Mutants of a nanobody against a DUF4148 protein

The target is a DUF4148 domain-containing protein from Burkholderiales: MGVGVAHAQGVATPGVDQRQINQERRIEQGVASGQLTPREAARMQRQQNRVAAAEADAKADGRVTATERARLHAMQDRNSRRIHRQKHDRQRVR

Starting nanobody, numbered sequentially along the chain: QVQLQESGGGLVQAGDSLRLSCTTSGSDFSDYLMGWFRQAPGEEREFGASILSDGITYYADSVKGRFTISRDNAKNTVYLQMNSLKAEDTAVYYCAANLIRRGGRFGLRFYWGQGTQVTVSS

Predicted complex (target, then binder):
Amino acid sequence: MGVGVAHAQGVATPGVDQRQINQERRIEQGVASGQLTPREAARMQRQQNRVAAAEADAKADGRVTATERARLHAMQDRNSRRIHRQKHDRQRVR
Amino acid sequence: QVQLQESGGGLVQAGDSLRLSCTTSGSDFSDYLMGWFRQAPGEEREFGASILSDGITYYADSVKGRFTISRDNAKNTVYLQMNSLKAEDTAVYYCAANLIRRGGRFGLRFYWGQGTQVTVSS
Repeated sequence: MGVGVAHAQGVATPGVDQRQINQERRIEQGVASGQLTPREAARMQRQQNRVAAAEADAKADGRVTATERARLHAMQDRNSRRIHRQKHDRQRVR
Repeated sequence: QVQLQESGGGLVQAGDSLRLSCTTSGSDFSDYLMGWFRQAPGEEREFGASILSDGITYYADSVKGRFTISRDNAKNTVYLQMNSLKAEDTAVYYCAANLIRRGGRFGLRFYWGQGTQVTVSS
């Protein structure tokens, strides 16, 4: 890793930020379309806020390590799969 | 915060039409996701229809083609036009509003009206 790249990337998390926006829009669309109940949406909101809290914790010392970035993306991967599953299962009326 | 008042419910015959209204209090109505849910006796409350701030609409399969949701942001009001009513449409109809927070912490806040009874007799 270059020093300049590590310092700039050590604080900013633009990929995580864009994924949070994308997943929040997916939850909103799920509520709007009736694919998610208010309770399911509330659970997913909590998971999204856990990522935001973890991101804030990672940024607290002015650096975000590569391990912390990977953890944030892994949390977002899990949330993305959960959103997809909940919207798909509800639509099929199980 | 946000208060919702439904009106327009009543007793009608199968095949009739009925229009529900829901007026909201508060600012920023144009930013709300608005919707109608319904609950028949002994059943869970189920999604009926919704309309986003940009006018995009969604419908449950059971009402698609018969019900139309619309909004008038100048009057802070959402409508549900219900045509070709059937006995199975008998339910308490609830207006719902979702304030979607942007920026900062993600938040969906749900507000509900008290409901209006729609009864469709054969």

All structures and outcomes here come from computation, and none has been measured in an experiment.

1. In the binder's CDR3 loop, Gly107 grazes target Gln45, and Phe110 rests on target Val31 and Pro38. Is Gly107His/Phe110Val favourable for binding? It is predicted to be neutral, so the starting design stays. His107 also only grazes Gln45, while the smaller Val110 keeps Pro38 but no longer reaches Val31, a contact that seems dispensable in this combination.

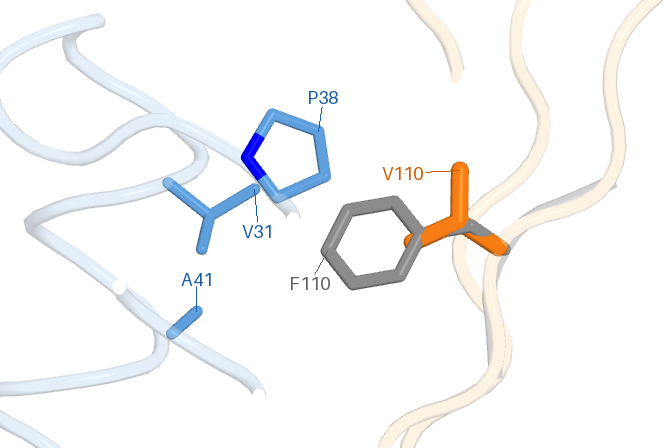
Phe110Val beside target Val31, Pro38 and Ala41, with the old side chain gray, the new one orange and target residues blue. These views use one predicted model apiece and draw its polar contacts as dashes; the text goes by what most predictions agree on, which may be fewer bonds.

2. If we swap in Gly107Ser alone, at that same glancing contact with target Gln45, does the binder hold on any differently? Yes, it is predicted to hold on better, and this becomes the best design so far. Ser107 hardly meets Gln45 either, so its contacts do not explain the gain. Replacing a flexible glycine may steady the loop.

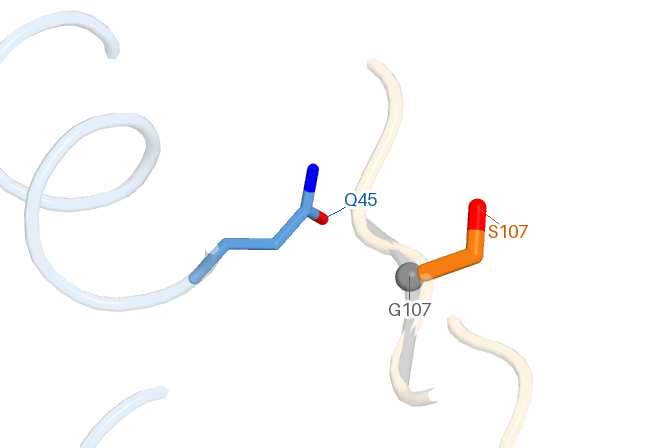
Gly107Ser beside target Gln45.

3. Binder Ser50, in CDR2, hydrogen-bonds to the backbone of target Ala32. In CDR3, Phe106 lies against target Glu24, Ile27, Gln45 and Gln48, and Leu108 against target Ala41; their backbones bond to target Asn49 and Gln45, respectively. What should Ser50Gln/Phe106Ala/Leu108Lys do to binding? It is expected to weaken it greatly and is discarded. No reliable bound arrangement emerges. Stripping two hydrophobic side chains from the target's helices is a plausible cause, though no single edit can be blamed.

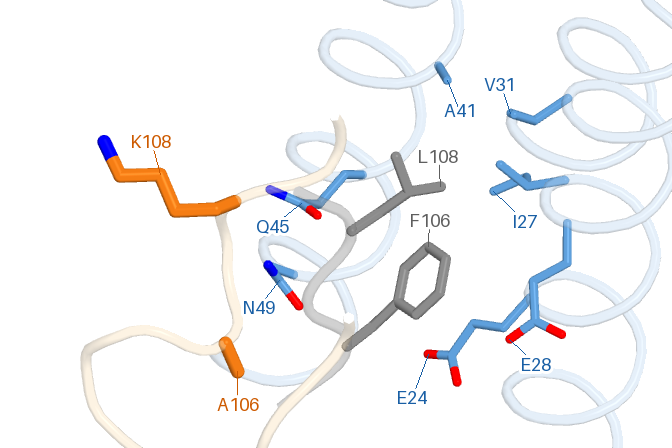
Leu108Lys and Phe106Ala, overlaid on the earlier design's pose, with target Ile27, Ala41 and Gln45.

4. Phe106Lys changes only the binder ring that sits among target Glu24, Ile27, Gln45 and Gln48. Is that a favourable change? No, it is predicted to be strongly unfavourable, and Phe106 stays. The mutant cannot be placed on the target with confidence. Lysine could in principle pair with Glu24, but a flexible, charged chain probably cannot replace a flat ring covering Ile27 and the nonpolar stems of its neighbours.

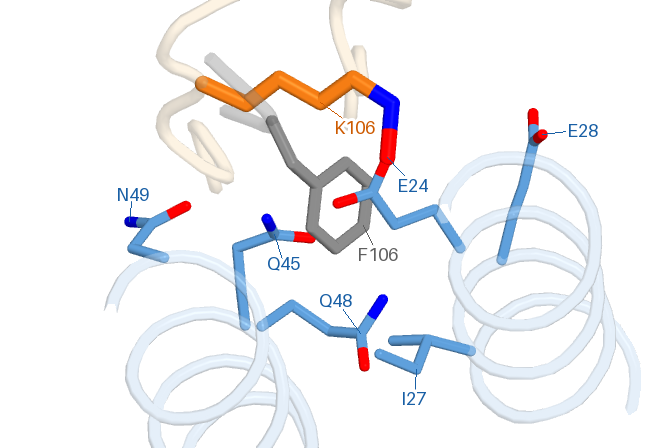
Phe106Lys among target Glu24, Ile27, Gln45 and Gln48.

5. Phe106Asn/Ser107Leu replaces the same binder ring, along with the serine that skims target Gln45. Does the grip change? Yes, the modelled binder loses its hold badly, and the pair is dropped. There is no dependable complex to inspect. Small, polar asparagine probably cannot supply the ring's packing, although Leu107 may share the blame.

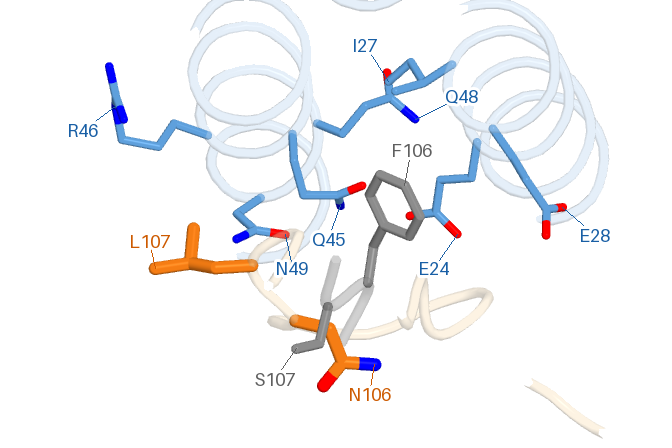
Phe106Asn/Ser107Leu near target Ile27, Gln45, Arg46 and Asn49.

6. Binder Tyr58, in CDR2, covers target Ala32 and Ser33. In CDR3, Arg102 forms a salt bridge with target Glu28, and Leu108 meets target Ala41. What would you expect of Tyr58Arg/Arg102Gly/Leu108Phe? Predicted binding is much weaker, so the mutant is set aside. Its position on the target is uncertain. The missing salt bridge, a new charge at 58 or crowding at 108 could each contribute.

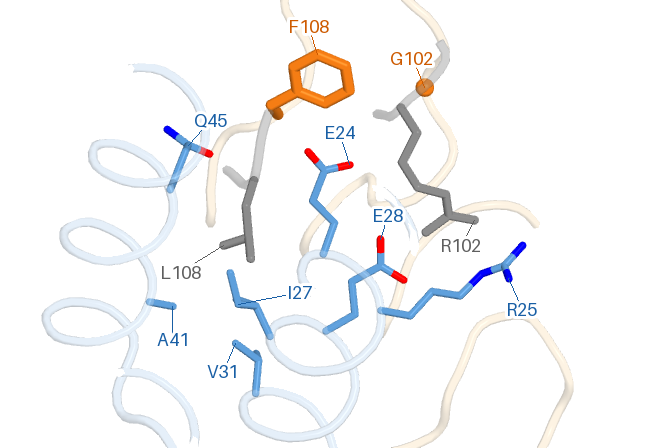
Leu108Phe and Arg102Gly, overlaid on the earlier design's pose, with target Glu28, Ala41 and Gln45.

7. Leu33, in the binder's CDR1, leans on target Val31 and Ala32. Does Leu33Pro favour binding? It is computed to be neither favourable nor harmful and is not kept. Pro33 makes no lasting contact with the target, but binder Leu108 now reaches Val31, which may compensate.

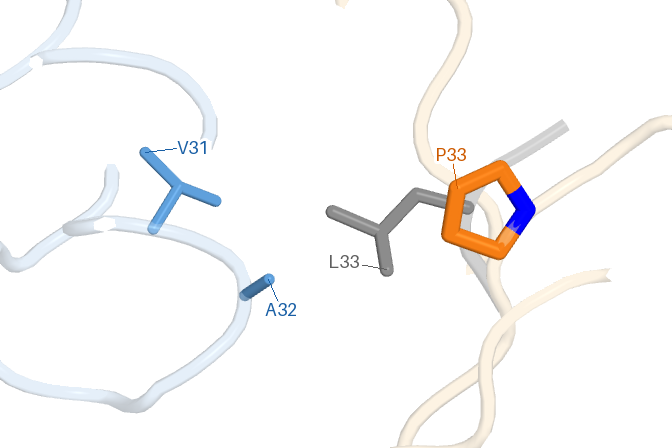
Leu33Pro beside target Val31 and Ala32.

8. Arg102Tyr/Phe106Tyr/Leu108Arg alters the binder's salt bridge to target Glu28, its ring on target Ile27 and its leucine on target Ala41. Does it hold on any differently? Yes, its predicted hold is far poorer, and the best design so far stands. No trustworthy pose is found. Adding a hydroxyl and a charge where nonpolar groups sat may be costly, as may losing the salt bridge, but these effects cannot be separated.

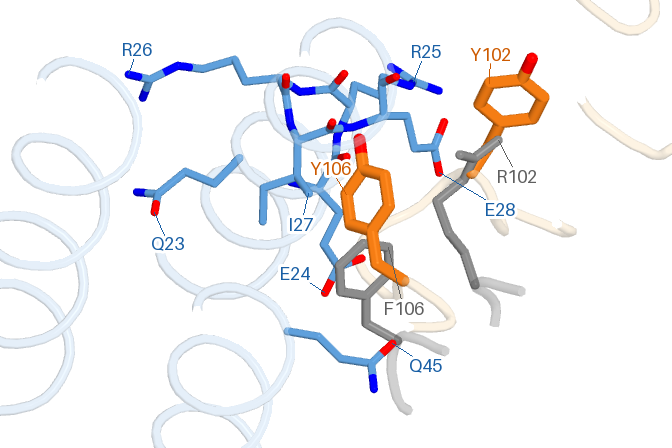
Phe106Tyr and Arg102Tyr, overlaid on the earlier design's pose, with target Glu24, Ile27 and Glu28.

9. In the binder's CDR3, Asn98 brushes target Val31, Arg105 brushes target Asn49, and Phe110 sits on target Val31 and Pro38. What might Asn98Ile/Arg105Tyr/Phe110Tyr do to binding? It is predicted to strengthen it, and all three edits join Ser107 in the best design so far. Ile98 and binder Leu108 now press on Val31, Tyr110 keeps only Pro38, and Tyr105 has no steady partner. Binder Leu52 eases off target Ala32. Better hydrophobic cover of Val31 is a reasonable explanation, though no edit is tested alone.

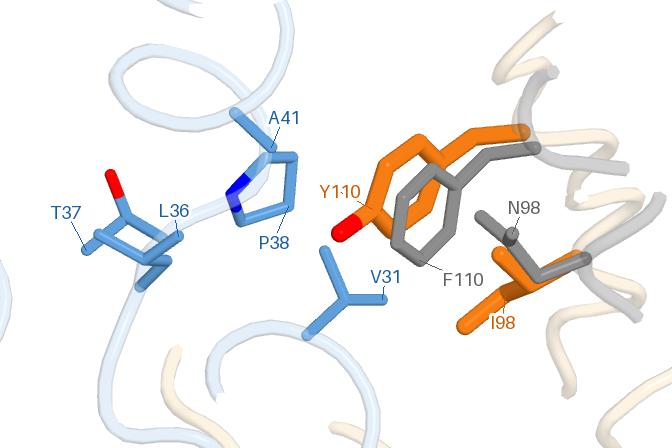
Phe110Tyr and Asn98Ile near target Val31, Pro38 and Ala41.

10. Ile100, in the binder's CDR3, lies against target Glu28. Is Ile100Tyr a favourable edit? The prediction is neutral, so isoleucine stays. Tyr100 contacts target Glu28 and Val31 and hydrogen-bonds to the Glu28 backbone, while binder Phe106 also reaches Glu28. The extra contacts may merely repay the cost of taking a larger, more polar side chain out of water.

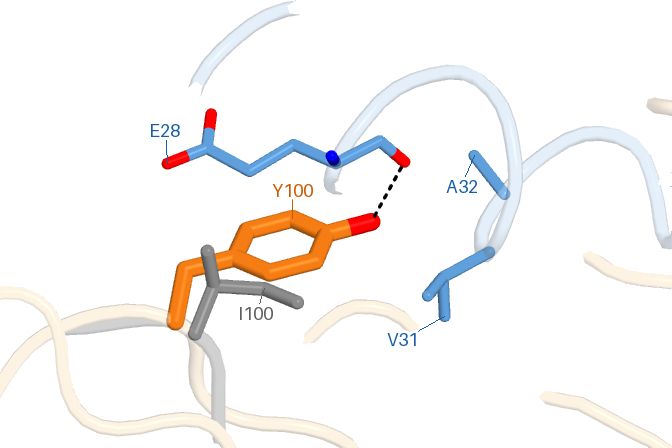
Ile100Tyr beside target Glu28, Val31 and Ala32.

11. In the best design so far, Arg101 of CDR3 pairs with target Glu28, binder Phe106 covers target Glu24, Ile27 and Gln45, and binder Tyr110 rests on target Pro38. Does swapping in Arg101Glu/Phe106Tyr/Tyr110Lys alter the hold? Yes, the computed hold falls sharply, and the edits are discarded. The binder finds no convincing placement. Glu101 probably turns attraction to Glu28 into repulsion, and either aromatic replacement could add to the loss.

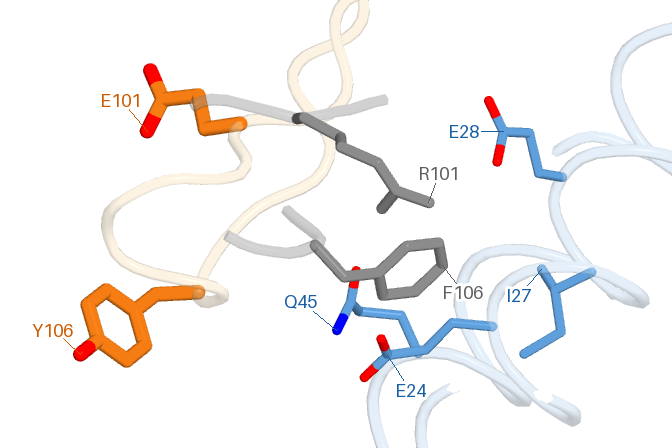
Phe106Tyr and Arg101Glu, overlaid on the earlier design's pose, with target Glu24, Ile27, Glu28 and Gln45.

12. Binder Ser50 hydrogen-bonds to the backbone of target Ala32. What, if anything, should Ser50Ala do to binding? Probably nothing, by the prediction, and serine is retained. Ala50 loses the bond and only just meets Ala32. Elsewhere, binder Tyr105 settles on target Asn49, and binder Arg102 pairs with target Glu28 while nearing the like charge of target Arg25. The hydrogen bond appears either minor or offset by these shifts.

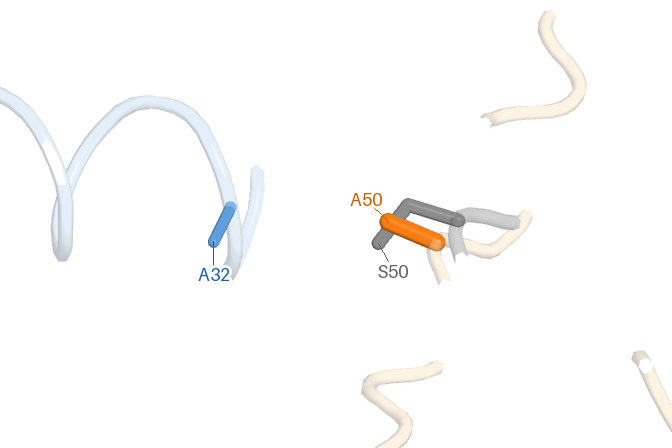
Ser50Ala beside target Ala32.

13. Binder Tyr58 lies over target Ala32 and Ser33, and binder Ser107 skims target Gln45. Would you call Tyr58Gln/Ser107Met favourable? It is modelled as neutral and is not carried forward. Gln58 covers the same residues, and Met107 remains at the fringe of Gln45. Position 58 apparently can do without a ring, and extra length at 107 finds nothing new to touch.

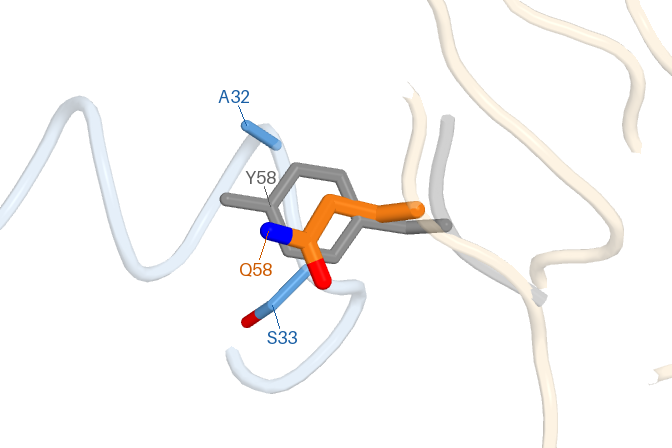
Tyr58Gln beside target Ala32 and Ser33.

14. Leu52, in the binder's CDR2, now scarcely reaches target Ala32, while binder Tyr110 rests on target Pro38. Does Leu52Tyr/Tyr110Trp change the grip? Yes, the predicted grip improves, making this the best design so far. Tyr52 lies against target Glu28 and Ala32 and hydrogen-bonds to Glu28, and Trp110 spans target Val31 and Pro38. Binder Arg102 gains a salt bridge to Glu28 and binder Tyr105 meets target Asn49 and Ala52, while binder Ile98 and Leu108 leave Val31. Either larger side chain could help by reaching surface its predecessor missed.

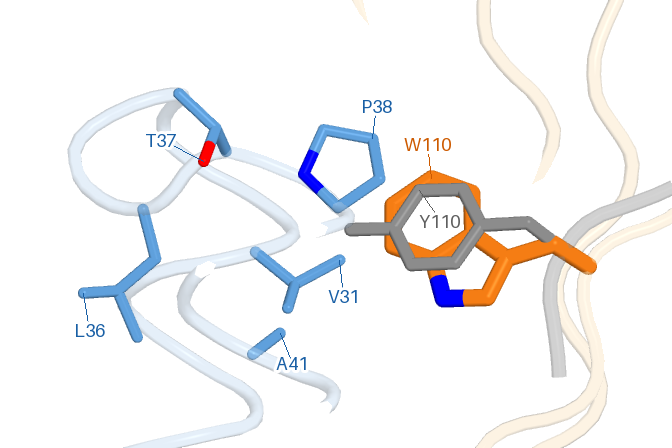
Tyr110Trp near target Val31, Pro38 and Ala41.

15. Binder Ile100 touches target Glu28, and binder Trp110 covers target Val31 and Pro38. How should Ile100Phe/Trp110Tyr affect binding strength? It is expected to stay about the same, and neither edit is kept. Phe100 adds Val31 to its Glu28 contact, Tyr110 keeps both partners, and binder Ile98 returns to Val31. Binder Arg101 takes over the salt bridge from Arg102, while binder Tyr52 and Tyr105 lose their packing against target Glu28 and Asn49, respectively. The gains and losses seem to cancel.

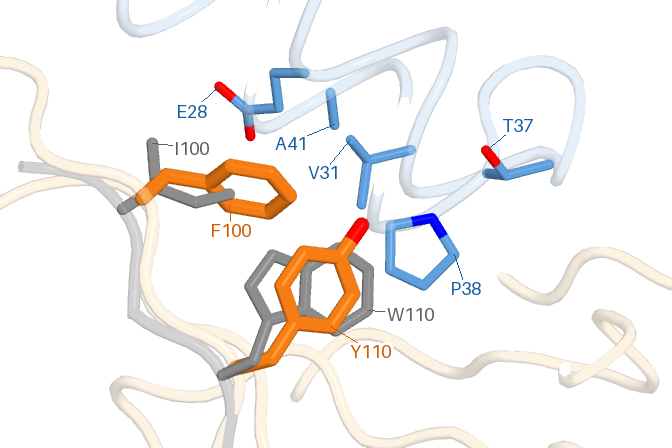
Ile100Phe/Trp110Tyr near target Glu28, Val31 and Pro38.

16. Is Trp110Tyr favourable by itself, shrinking the binder ring over target Val31 and Pro38 while leaving Tyr52 in place? It is predicted to be neutral, so tryptophan stays. Tyr110 keeps only Pro38, and binder Ile98 and Leu108 cover Val31 instead. Binder Arg101 again replaces Arg102 at target Glu28, and binder Tyr105 leaves target Asn49 and Ala52. Since undoing the tryptophan changes little, Leu52Tyr probably supplies most of the gain in mutant 14.

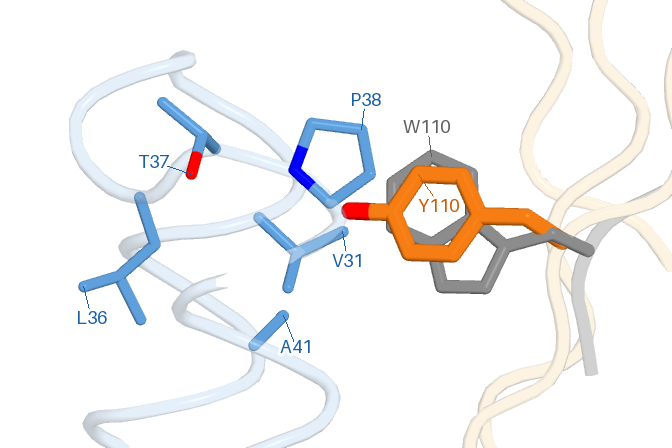
Trp110Tyr near target Val31, Pro38 and Ala41.

The best design overall is mutant 14, which carries Leu52Tyr/Asn98Ile/Arg105Tyr/Gly107Ser/Phe110Trp. It is predicted to bind far better than the starting nanobody, with a confidently modelled interface.

Its sequence is: QVQLQESGGGLVQAGDSLRLSCTTSGSDFSDYLMGWFRQAPGEEREFGASIYSDGITYYADSVKGRFTISRDNAKNTVYLQMNSLKAEDTAVYYCAAILIRRGGYFSLRWYWGQGTQVTVSS

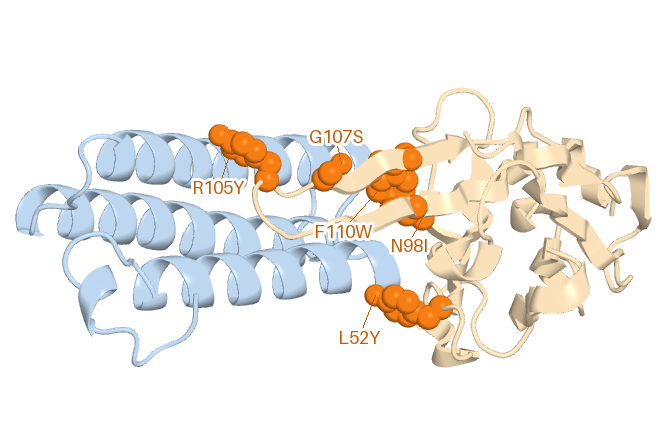
The final complex, with the target pale blue, the binder pale orange and side chains that differ from the start as orange spheres.

The predictions favour a binder that lays hydrophobic CDR3 side chains across the target's helices. The clearest case is binder Phe106, on target Glu24, Ile27 and Gln45. Lysine alone there is very damaging, and every combination that replaces the phenylalanine, even with tyrosine, also fares far worse. Binder Leu108, on target Ala41, is worth keeping too, although it is only ever changed alongside other residues.

Around that core, the predictions favour nonpolar cover for target Val31 and Pro38, which binder Ile98, Leu108 and a tryptophan or tyrosine at 110 can share. Target Glu28 suits a hydrogen bond from binder Tyr52 and a salt bridge from an arginine at 101 or 102. Serine is preferred to glycine at binder position 107, and Tyr105 can lie on target Asn49, Ala52 and Ala53, though its own contribution is unclear. Binder positions 33, 50, 58 and 100 each accept some change without benefit. The things to avoid are replacing Phe106 and, less certainly, putting a charge or a bulky ring at 108 or an acidic side chain opposite target Glu28.